The target is a DUF302 domain-containing protein from Actinomycetota.

Target sequence: MEFTIAADLPIPYDEAVTRTRAGLADAGFGVLTEIDIKATLKKKLDVDVAPKIILGACQPSFAHAALQADPRIAVIMPCNVVVSANGEAGSRIEILDPGTMEKFTGAAELGPIAADARARLTDMLDSLVTGAGA

Starting nanobody, numbered sequentially along the chain: QVQLQESGGGLVQAGGSLRLSCAVSGSTSGIDFYGWYRQAPGKQREFVASIDRKDQTYYRDSVKGRFTISRDNAKNTVYLQMNSLKPEDTAVYYCNAFIARVGLGARNIHYWGQGTQVTVSS

Backbone model:
Amino acid sequence: MEFTIAADLPIPYDEAVTRTRAGLADAGFGVLTEIDIKATLKKKLDVDVAPKIILGACQPSFAHAALQADPRIAVIMPCNVVVSANGEAGSRIEILDPGTMEKFTGAAELGPIAADARARLTDMLDSLVTGAGA
Amino acid sequence: QVQLQESGGGLVQAGGSLRLSCAVSGSTSGIDFYGWYRQAPGKQREFVASIDRKDQTYYRDSVKGRFTISRDNAKNTVYLQMNSLKPEDTAVYYCNAFIARVGLGARNIHYWGQGTQVTVSS
Repeated sequence: MEFTIAADLPIPYDEAVTRTRAGLADAGFGVLTEIDIKATLKKKLDVDVAPKIILGACQPSFAHAALQADPRIAVIMPCNVVVSANGEAGSRIEILDPGTMEKFTGAAELGPIAADARARLTDMLDSLVTGAGA
Repeated sequence: QVQLQESGGGLVQAGGSLRLSCAVSGSTSGIDFYGWYRQAPGKQREFVASIDRKDQTYYRDSVKGRFTISRDNAKNTVYLQMNSLKPEDTAVYYCNAFIARVGLGARNIHYWGQGTQVTVSS
């Protein structure tokens, strides 16, 4: 089952993170949480892994509408946007497909909400690829 | 749909320079990045440099300041100028064209050239 929308960029990880933060802001998503997985696993387990960060992104109008449709959706909020190193200078951005909210809850009202969120996030990812967001 | 042909490789002494060329043909309007990659015997293929639609350039750290990627759209050619070459730069160099696919289960499209050998003697 495919549950992420994604893009790969042949650019260094730190640049991909910077572009992703700017793209989310331009698309109206605020970053509410972040988890630097590499730093966390080094600190907690003394394990070295490739760079990866989880950005918990929230568009407030979408979040409010989704919670009104089914309050259980809070379990999978905010929308996680993951940036990973893919090789030395390759990067991958993965975002939970908003369509998963309707699938998991069975709440039909989430369908149009998820479609709008998916379109915005897909456009944001496209802008990172083309460099159009500057 | 996209064909890439590298040239300009060869044998060079450490400290020397080479310029690689990549002739690009076919349906090029969808390409998001051009790049150069290299592969030494027994190693994984690794990124060297890339250039995006707005001519912004990116380099692996070990070549930054020594290598320059550029392109000439009128000639449909991508270049890699390699200066101050070191024995560890010895590899087959591949030209790459990258088309990003965005969406569920994104599958990027890479087009690769045949490669050109660069050998740097000590």

Nothing here is measured experimentally: all structures and effects on binding are computational predictions.

## Design 1: Lys54→Gly

Lys54→Gly, in CDR2, leaves predicted binding essentially unchanged. The lysine rests against target Gly131 and hydrogen-bonds to its backbone, while glycine makes no lasting contact. Elsewhere, binder Phe33 picks up target Val129, and binder Leu104 trades target Ile5 for Phe3. The lysine seems dispensable, but the starting nanobody remains the best design so far.

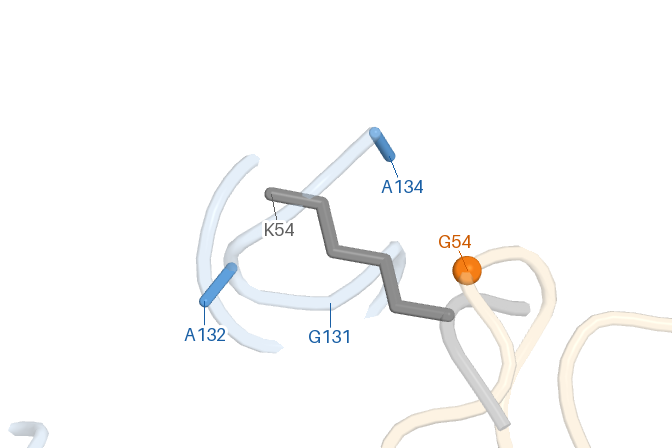
Lys54→Gly with target Gly131, Ala132 and Ala134, showing the old side chain in gray, the new one in orange and target residues in blue. Dashes in these pictures mark polar contacts in a single prediction; the discussion ignores those that don't recur across predictions.

## Design 2: Gly103→Tyr

With Gly103→Tyr in CDR3, computed binding goes down. The glycine forms a backbone-to-backbone hydrogen bond with Ala6, on a target strand. The mutant cannot be placed reliably on the target, so its contacts are unknown. Such a close approach of two backbones may depend on glycine's small size or flexibility, and the glycine stays.

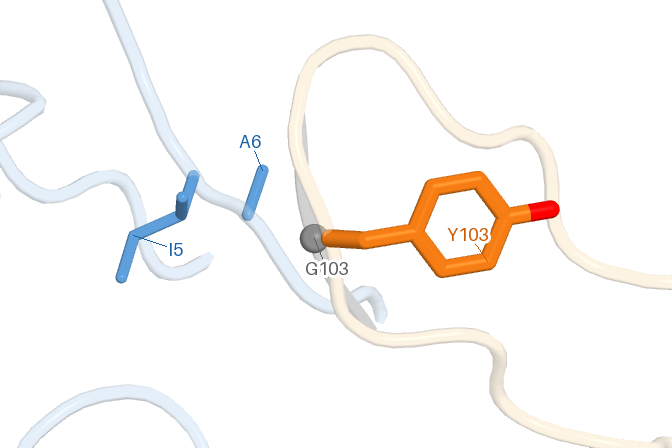
Gly103→Tyr with target Ile5 and Ala6.

## Design 3: Tyr58→Asp

The CDR2 mutation Tyr58→Asp scores far below the starting nanobody. Tyrosine lies against target Ile11, Pro12 and Glu15 and hydrogen-bonds to target Arg19, combining a broad ring with a polar tip. No dependable complex emerges with aspartate, which is probably too small to cover this patch. The mutation is dropped.

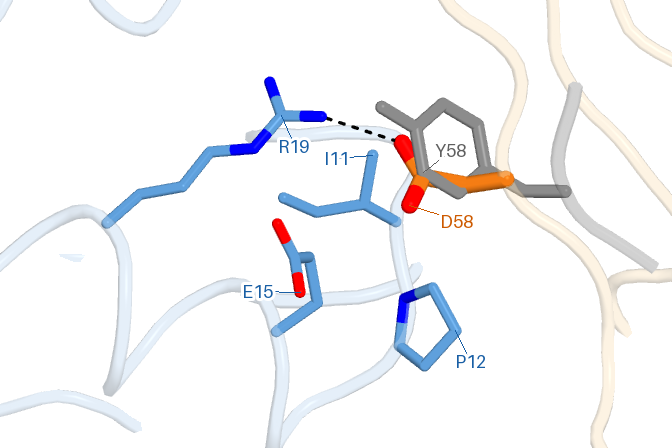
Tyr58→Asp with target Ile11, Pro12, Glu15 and Arg19.

## Design 4: Ser50→Met

Predicted binding is sharply reduced by Ser50→Met, also in CDR2. The serine hydrogen-bonds to the backbone of Pro10 in a target loop. Methionine has no hydroxyl to do this and needs more room, and either difference could matter. The mutant's placement is too uncertain to tell, and serine is retained.

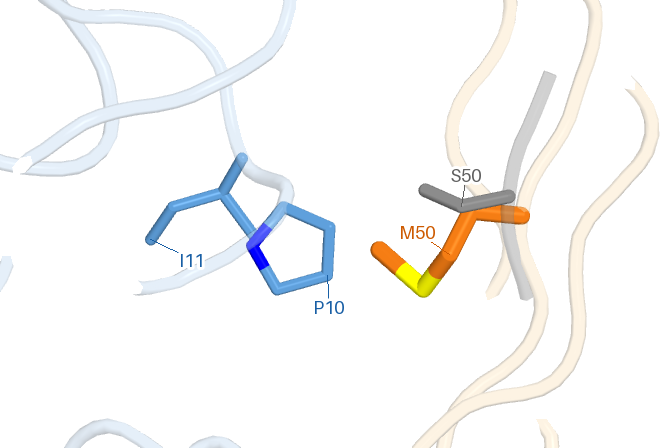
Ser50→Met with target Pro10 and Ile11.

## Design 5: Gly103→Arg

Gly103→Arg sends computed binding far down. In place of the glycine's backbone pairing with target Ala6, there is no reliable binding geometry to examine. A long, charged side chain serves this CDR3 position no better than an aromatic one, which suggests a need for glycine itself. The starting nanobody is still the best design so far.

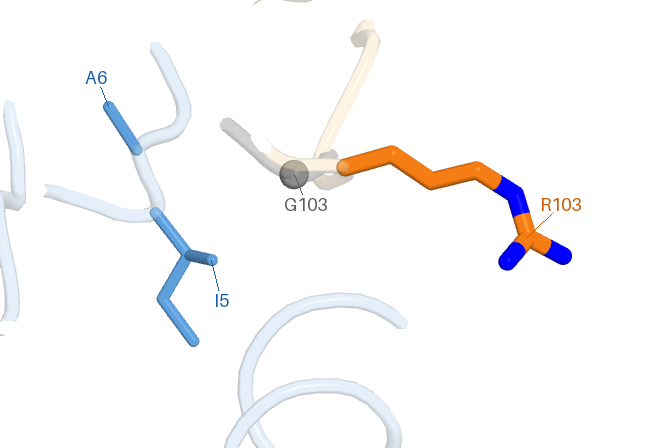
Gly103→Arg with target Ile5 and Ala6.

## Design 6: Leu104→Tyr

Leu104→Tyr, in CDR3, improves predicted binding. Leucine sits against target Glu2, Ile5 and Asp97. Tyrosine keeps these contacts, adds target Thr4, and hydrogen-bonds to target Asp97 and Arg118. In CDR2, binder Arg53 also comes to rest on target Thr130.

This site mixes nonpolar surface with charged groups, so a ring ending in a hydroxyl plausibly suits it better than a pure hydrocarbon. This becomes the best design so far, and Tyr104 is carried forward.

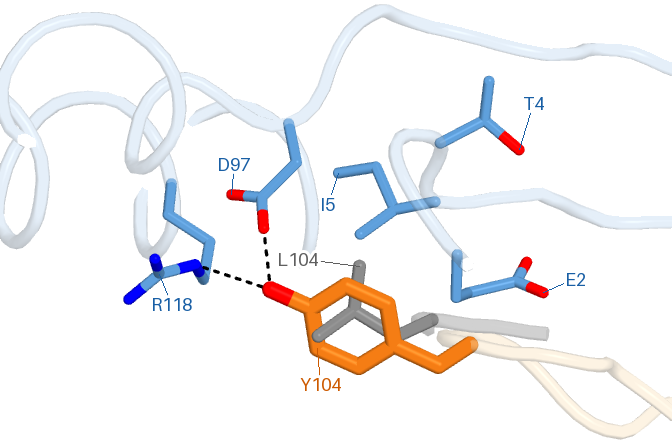
Leu104→Tyr with target Glu2, Thr4, Ile5, Asp97 and Arg118.

## Design 7: Arg53→Leu

Changing CDR2 with Arg53→Leu gives a design that scores far below the best design so far. Arginine leans on target Thr130, whereas leucine finds no consistent partner, and framework Phe47 of the binder loses touch with target Pro12. These modest changes do not readily explain so large a fall. Arg53 stays.

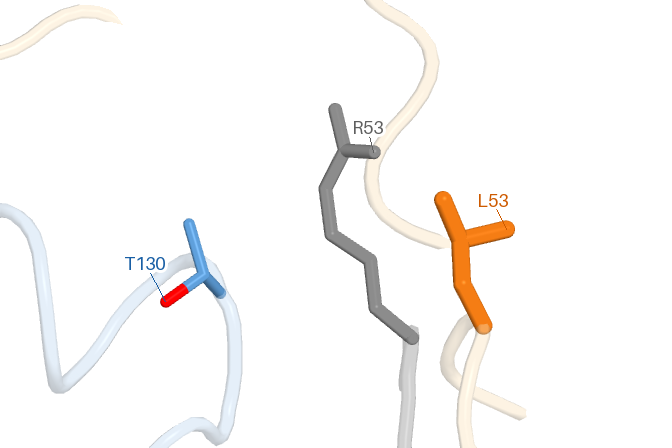
Arg53→Leu with target Thr130.

## Design 8: Phe33→Ser

Computed binding drops steeply with Phe33→Ser in CDR1. The phenylalanine ring lies on target Leu9, Pro10 and Ile11, a run of hydrophobic residues. The serine design has no well-defined position on the target. A small polar side chain would probably leave this greasy surface poorly covered, and the mutation is not kept.

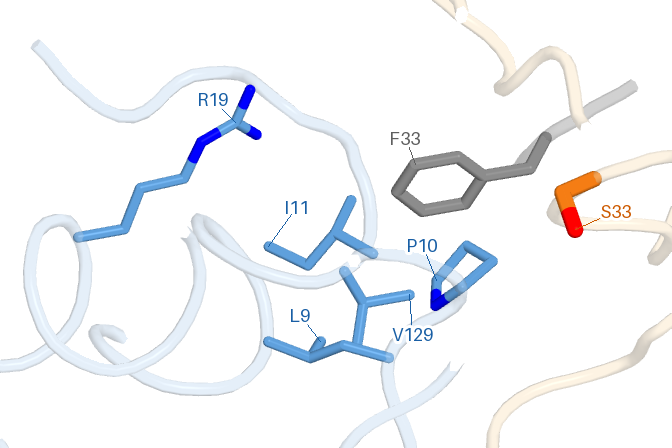
Phe33→Ser with target Leu9, Pro10, Ile11, Arg19 and Val129.

## Design 9: Gly103→Pro

For Gly103→Pro, predicted binding is greatly reduced. The glycine's backbone hydrogen bond to target Ala6 again gives way to an unresolved complex. Proline restricts the backbone and lacks an amide hydrogen, but tyrosine and arginine also fare poorly here. The shared explanation is more likely the loss of glycine's compactness or freedom of shape, and Gly103 remains.

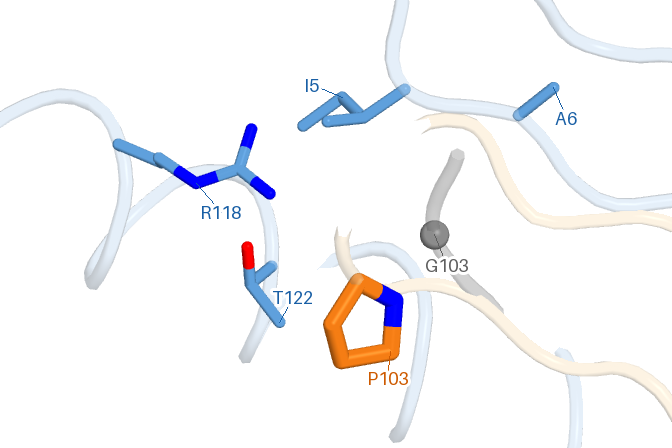
Gly103→Pro with target Ile5, Ala6, Arg118 and Thr122.

## Design 10: Tyr58→Asp

Tyr58→Asp, now made alongside Tyr104, scores far below the best design so far. Here Tyr58 covers target Ile11 and Glu15 and hydrogen-bonds to target Arg19, while the aspartate version cannot be positioned with confidence. The gain in CDR3 evidently does not make up for losing this ring in CDR2, so Tyr58 stays.

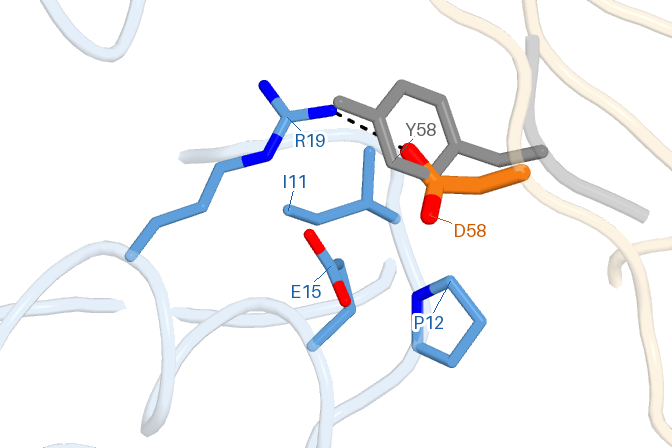
Tyr58→Asp with target Ile11, Pro12, Glu15 and Arg19.

## Design 11: Asp52→Asn

With Asp52→Asn in CDR2, computed binding goes up. Aspartate forms a salt bridge with target Arg19, whereas asparagine only grazes target Val129, Thr130 and Gly131. Binder Phe47 and Ser50 now both press against target Pro10, and binder Arg53 lets go of target Thr130.

A salt bridge is therefore not automatically an asset. Holding a charge at an interface means giving up favorable contact with water, and a neutral side chain of similar size may ease that cost or let its neighbors settle around the target's proline. Asn52 joins Tyr104 in the new best design so far.

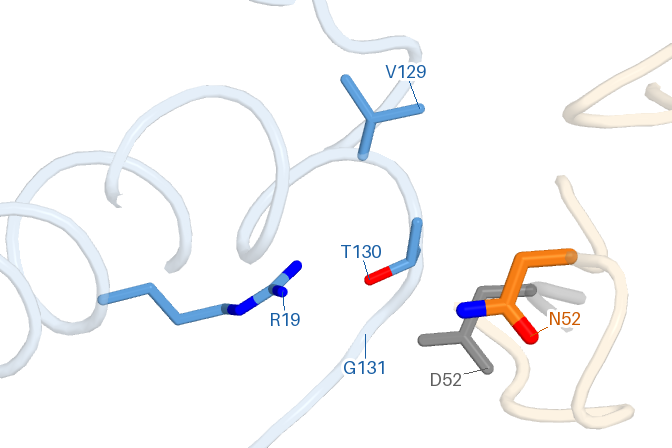
Asp52→Asn with target Arg19, Val129, Thr130 and Gly131.

## Design 12: Tyr58→Ile

Tyr58→Ile reduces predicted binding by a wide margin. The tyrosine spans target Ile11, Pro12 and Glu15 and reaches target Arg19 with a hydrogen bond. Isoleucine yields no trustworthy arrangement of the complex. Together with the aspartate results, this suggests that neither hydrophobicity nor polarity alone replaces tyrosine's flat ring and hydroxyl. The mutation is set aside.

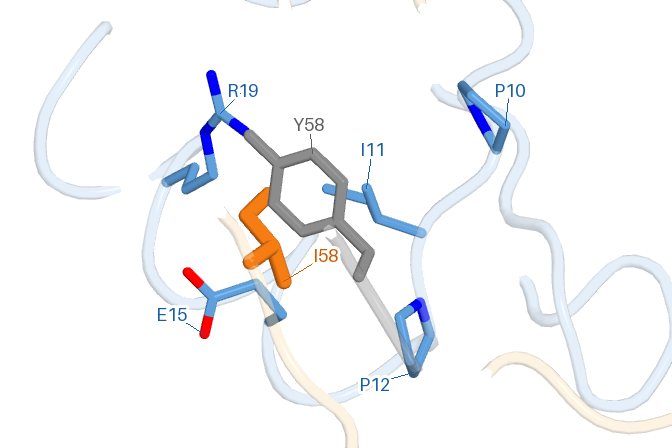
Tyr58→Ile with target Pro10, Ile11, Pro12, Glu15 and Arg19.

## Design 13: Phe98→Ile

The design carrying Phe98→Ile in CDR3 scores above the best design so far. Phenylalanine contacts target Asp8 and Pro10, while isoleucine keeps only Pro10. Further along the binder loop, Gly105 gains a backbone-to-backbone hydrogen bond with target Thr4, the backbone of Ala106 bonds to target Arg92, and Arg107 forms a salt bridge with target Asp8.

In exchange, binder Asn108 loses a hydrogen bond to target Asp8, binder Ala106 leaves target Ala6, and binder Phe33 leaves target Leu9. The smaller side chain may let CDR3 lie more favorably along the target strand. Ile98 is carried forward with Asn52 and Tyr104.

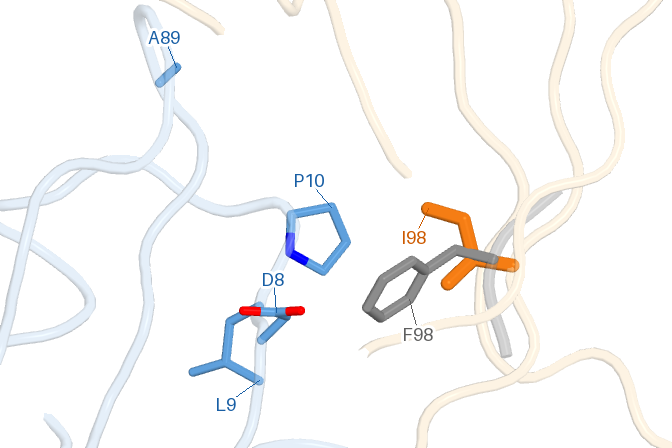
Phe98→Ile with target Asp8, Leu9, Pro10 and Ala89.

## Design 14: Val102→Thr

After Val102→Thr in CDR3, computed binding goes down markedly. Valine sits on Leu125 and Asp126 of a target helix. Threonine keeps both, adds target Val129 and hydrogen-bonds to Asp126, while binder Gln56 loses its hydrogen bond to the backbone of target Gly131.

The longer contact list gives little warning of this result. Threonine has nearly the shape of valine, so the cost may come from placing a hydroxyl beside the target's hydrophobic Leu125 and Val129. Valine is kept.

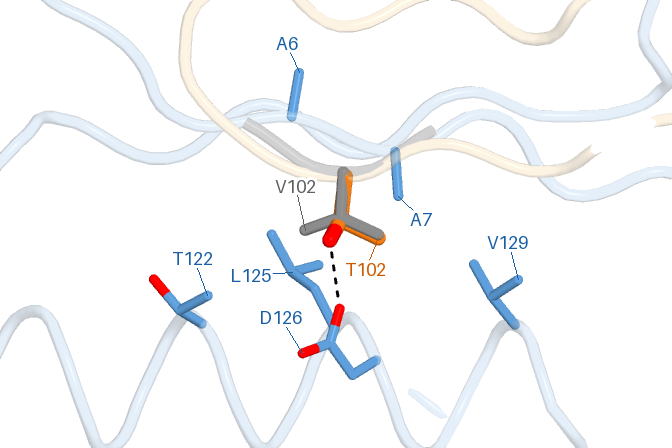
Val102→Thr with target Ala6, Ala7, Thr122, Leu125, Asp126 and Val129.

## Design 15: Tyr58→Asp

Made in the design containing Asn52, Ile98 and Tyr104, Tyr58→Asp reduces predicted binding. Tyrosine contacts target Ile11 and Glu15 and hydrogen-bonds to target Arg19. This time the aspartate's contacts can be read: it touches Ile11 and forms a salt bridge with Arg19, but sits close to the like-charged Glu15. Repulsion may add to the cost, though the isoleucine result points to loss of the tyrosine itself as the common problem. Tyr58 stays.

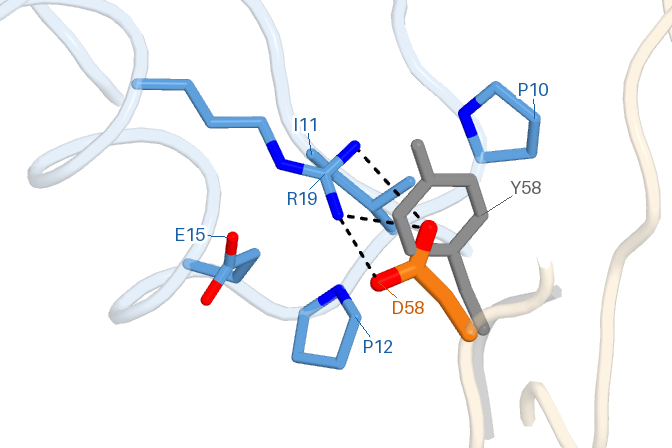
Tyr58→Asp with target Pro10, Ile11, Pro12, Glu15 and Arg19.

## The best design overall

Design 13 is the best overall, combining Asp52→Asn, Phe98→Ile and Leu104→Tyr. Its predicted binding is far better than that of the starting nanobody, and its interface is modelled with confidence.

Final sequence: QVQLQESGGGLVQAGGSLRLSCAVSGSTSGIDFYGWYRQAPGKQREFVASINRKDQTYYRDSVKGRFTISRDNAKNTVYLQMNSLKPEDTAVYYCNAIIARVGYGARNIHYWGQGTQVTVSS

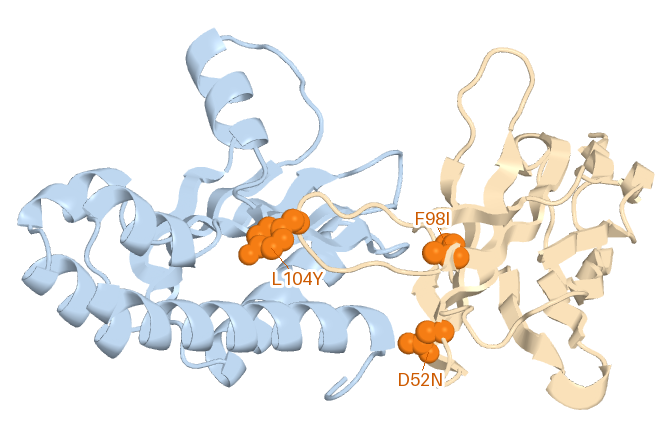
The whole final complex, with the target in pale blue, the binder in pale orange and side chains that differ from the start as orange spheres.

## What this target wants from a binder

The predictions favor close, largely nonpolar packing around target Pro10, supplied by binder Phe33, Phe47, Ser50 and Ile98. Position 33 does best with its ring and position 50 with a small side chain that hydrogen-bonds to the target backbone, while isoleucine is preferred to phenylalanine at 98. Nearby, target Ile11, Glu15 and Arg19 favor tyrosine at binder position 58, and neutral asparagine is preferred to aspartate at 52.

Along the target strand from Thr4 to Asp8, the predictions favor backbone hydrogen bonds from CDR3, with glycine at binder position 103. Tyrosine at 104 packs there while reaching target Asp97 and Arg118. The target helix bearing Leu125 and Val129 favors nonpolar partners, notably binder Val102. Binder Arg53 is worth keeping for reasons the contacts leave unclear, whereas Lys54 appears optional.

The predictions argue against replacing binder Gly103 or Tyr58, enlarging Ser50, or making Phe33 or Val102 polar. They also caution against choosing a mutation just because it adds a hydrogen bond or salt bridge, since both appear here in designs whose computed binding goes down.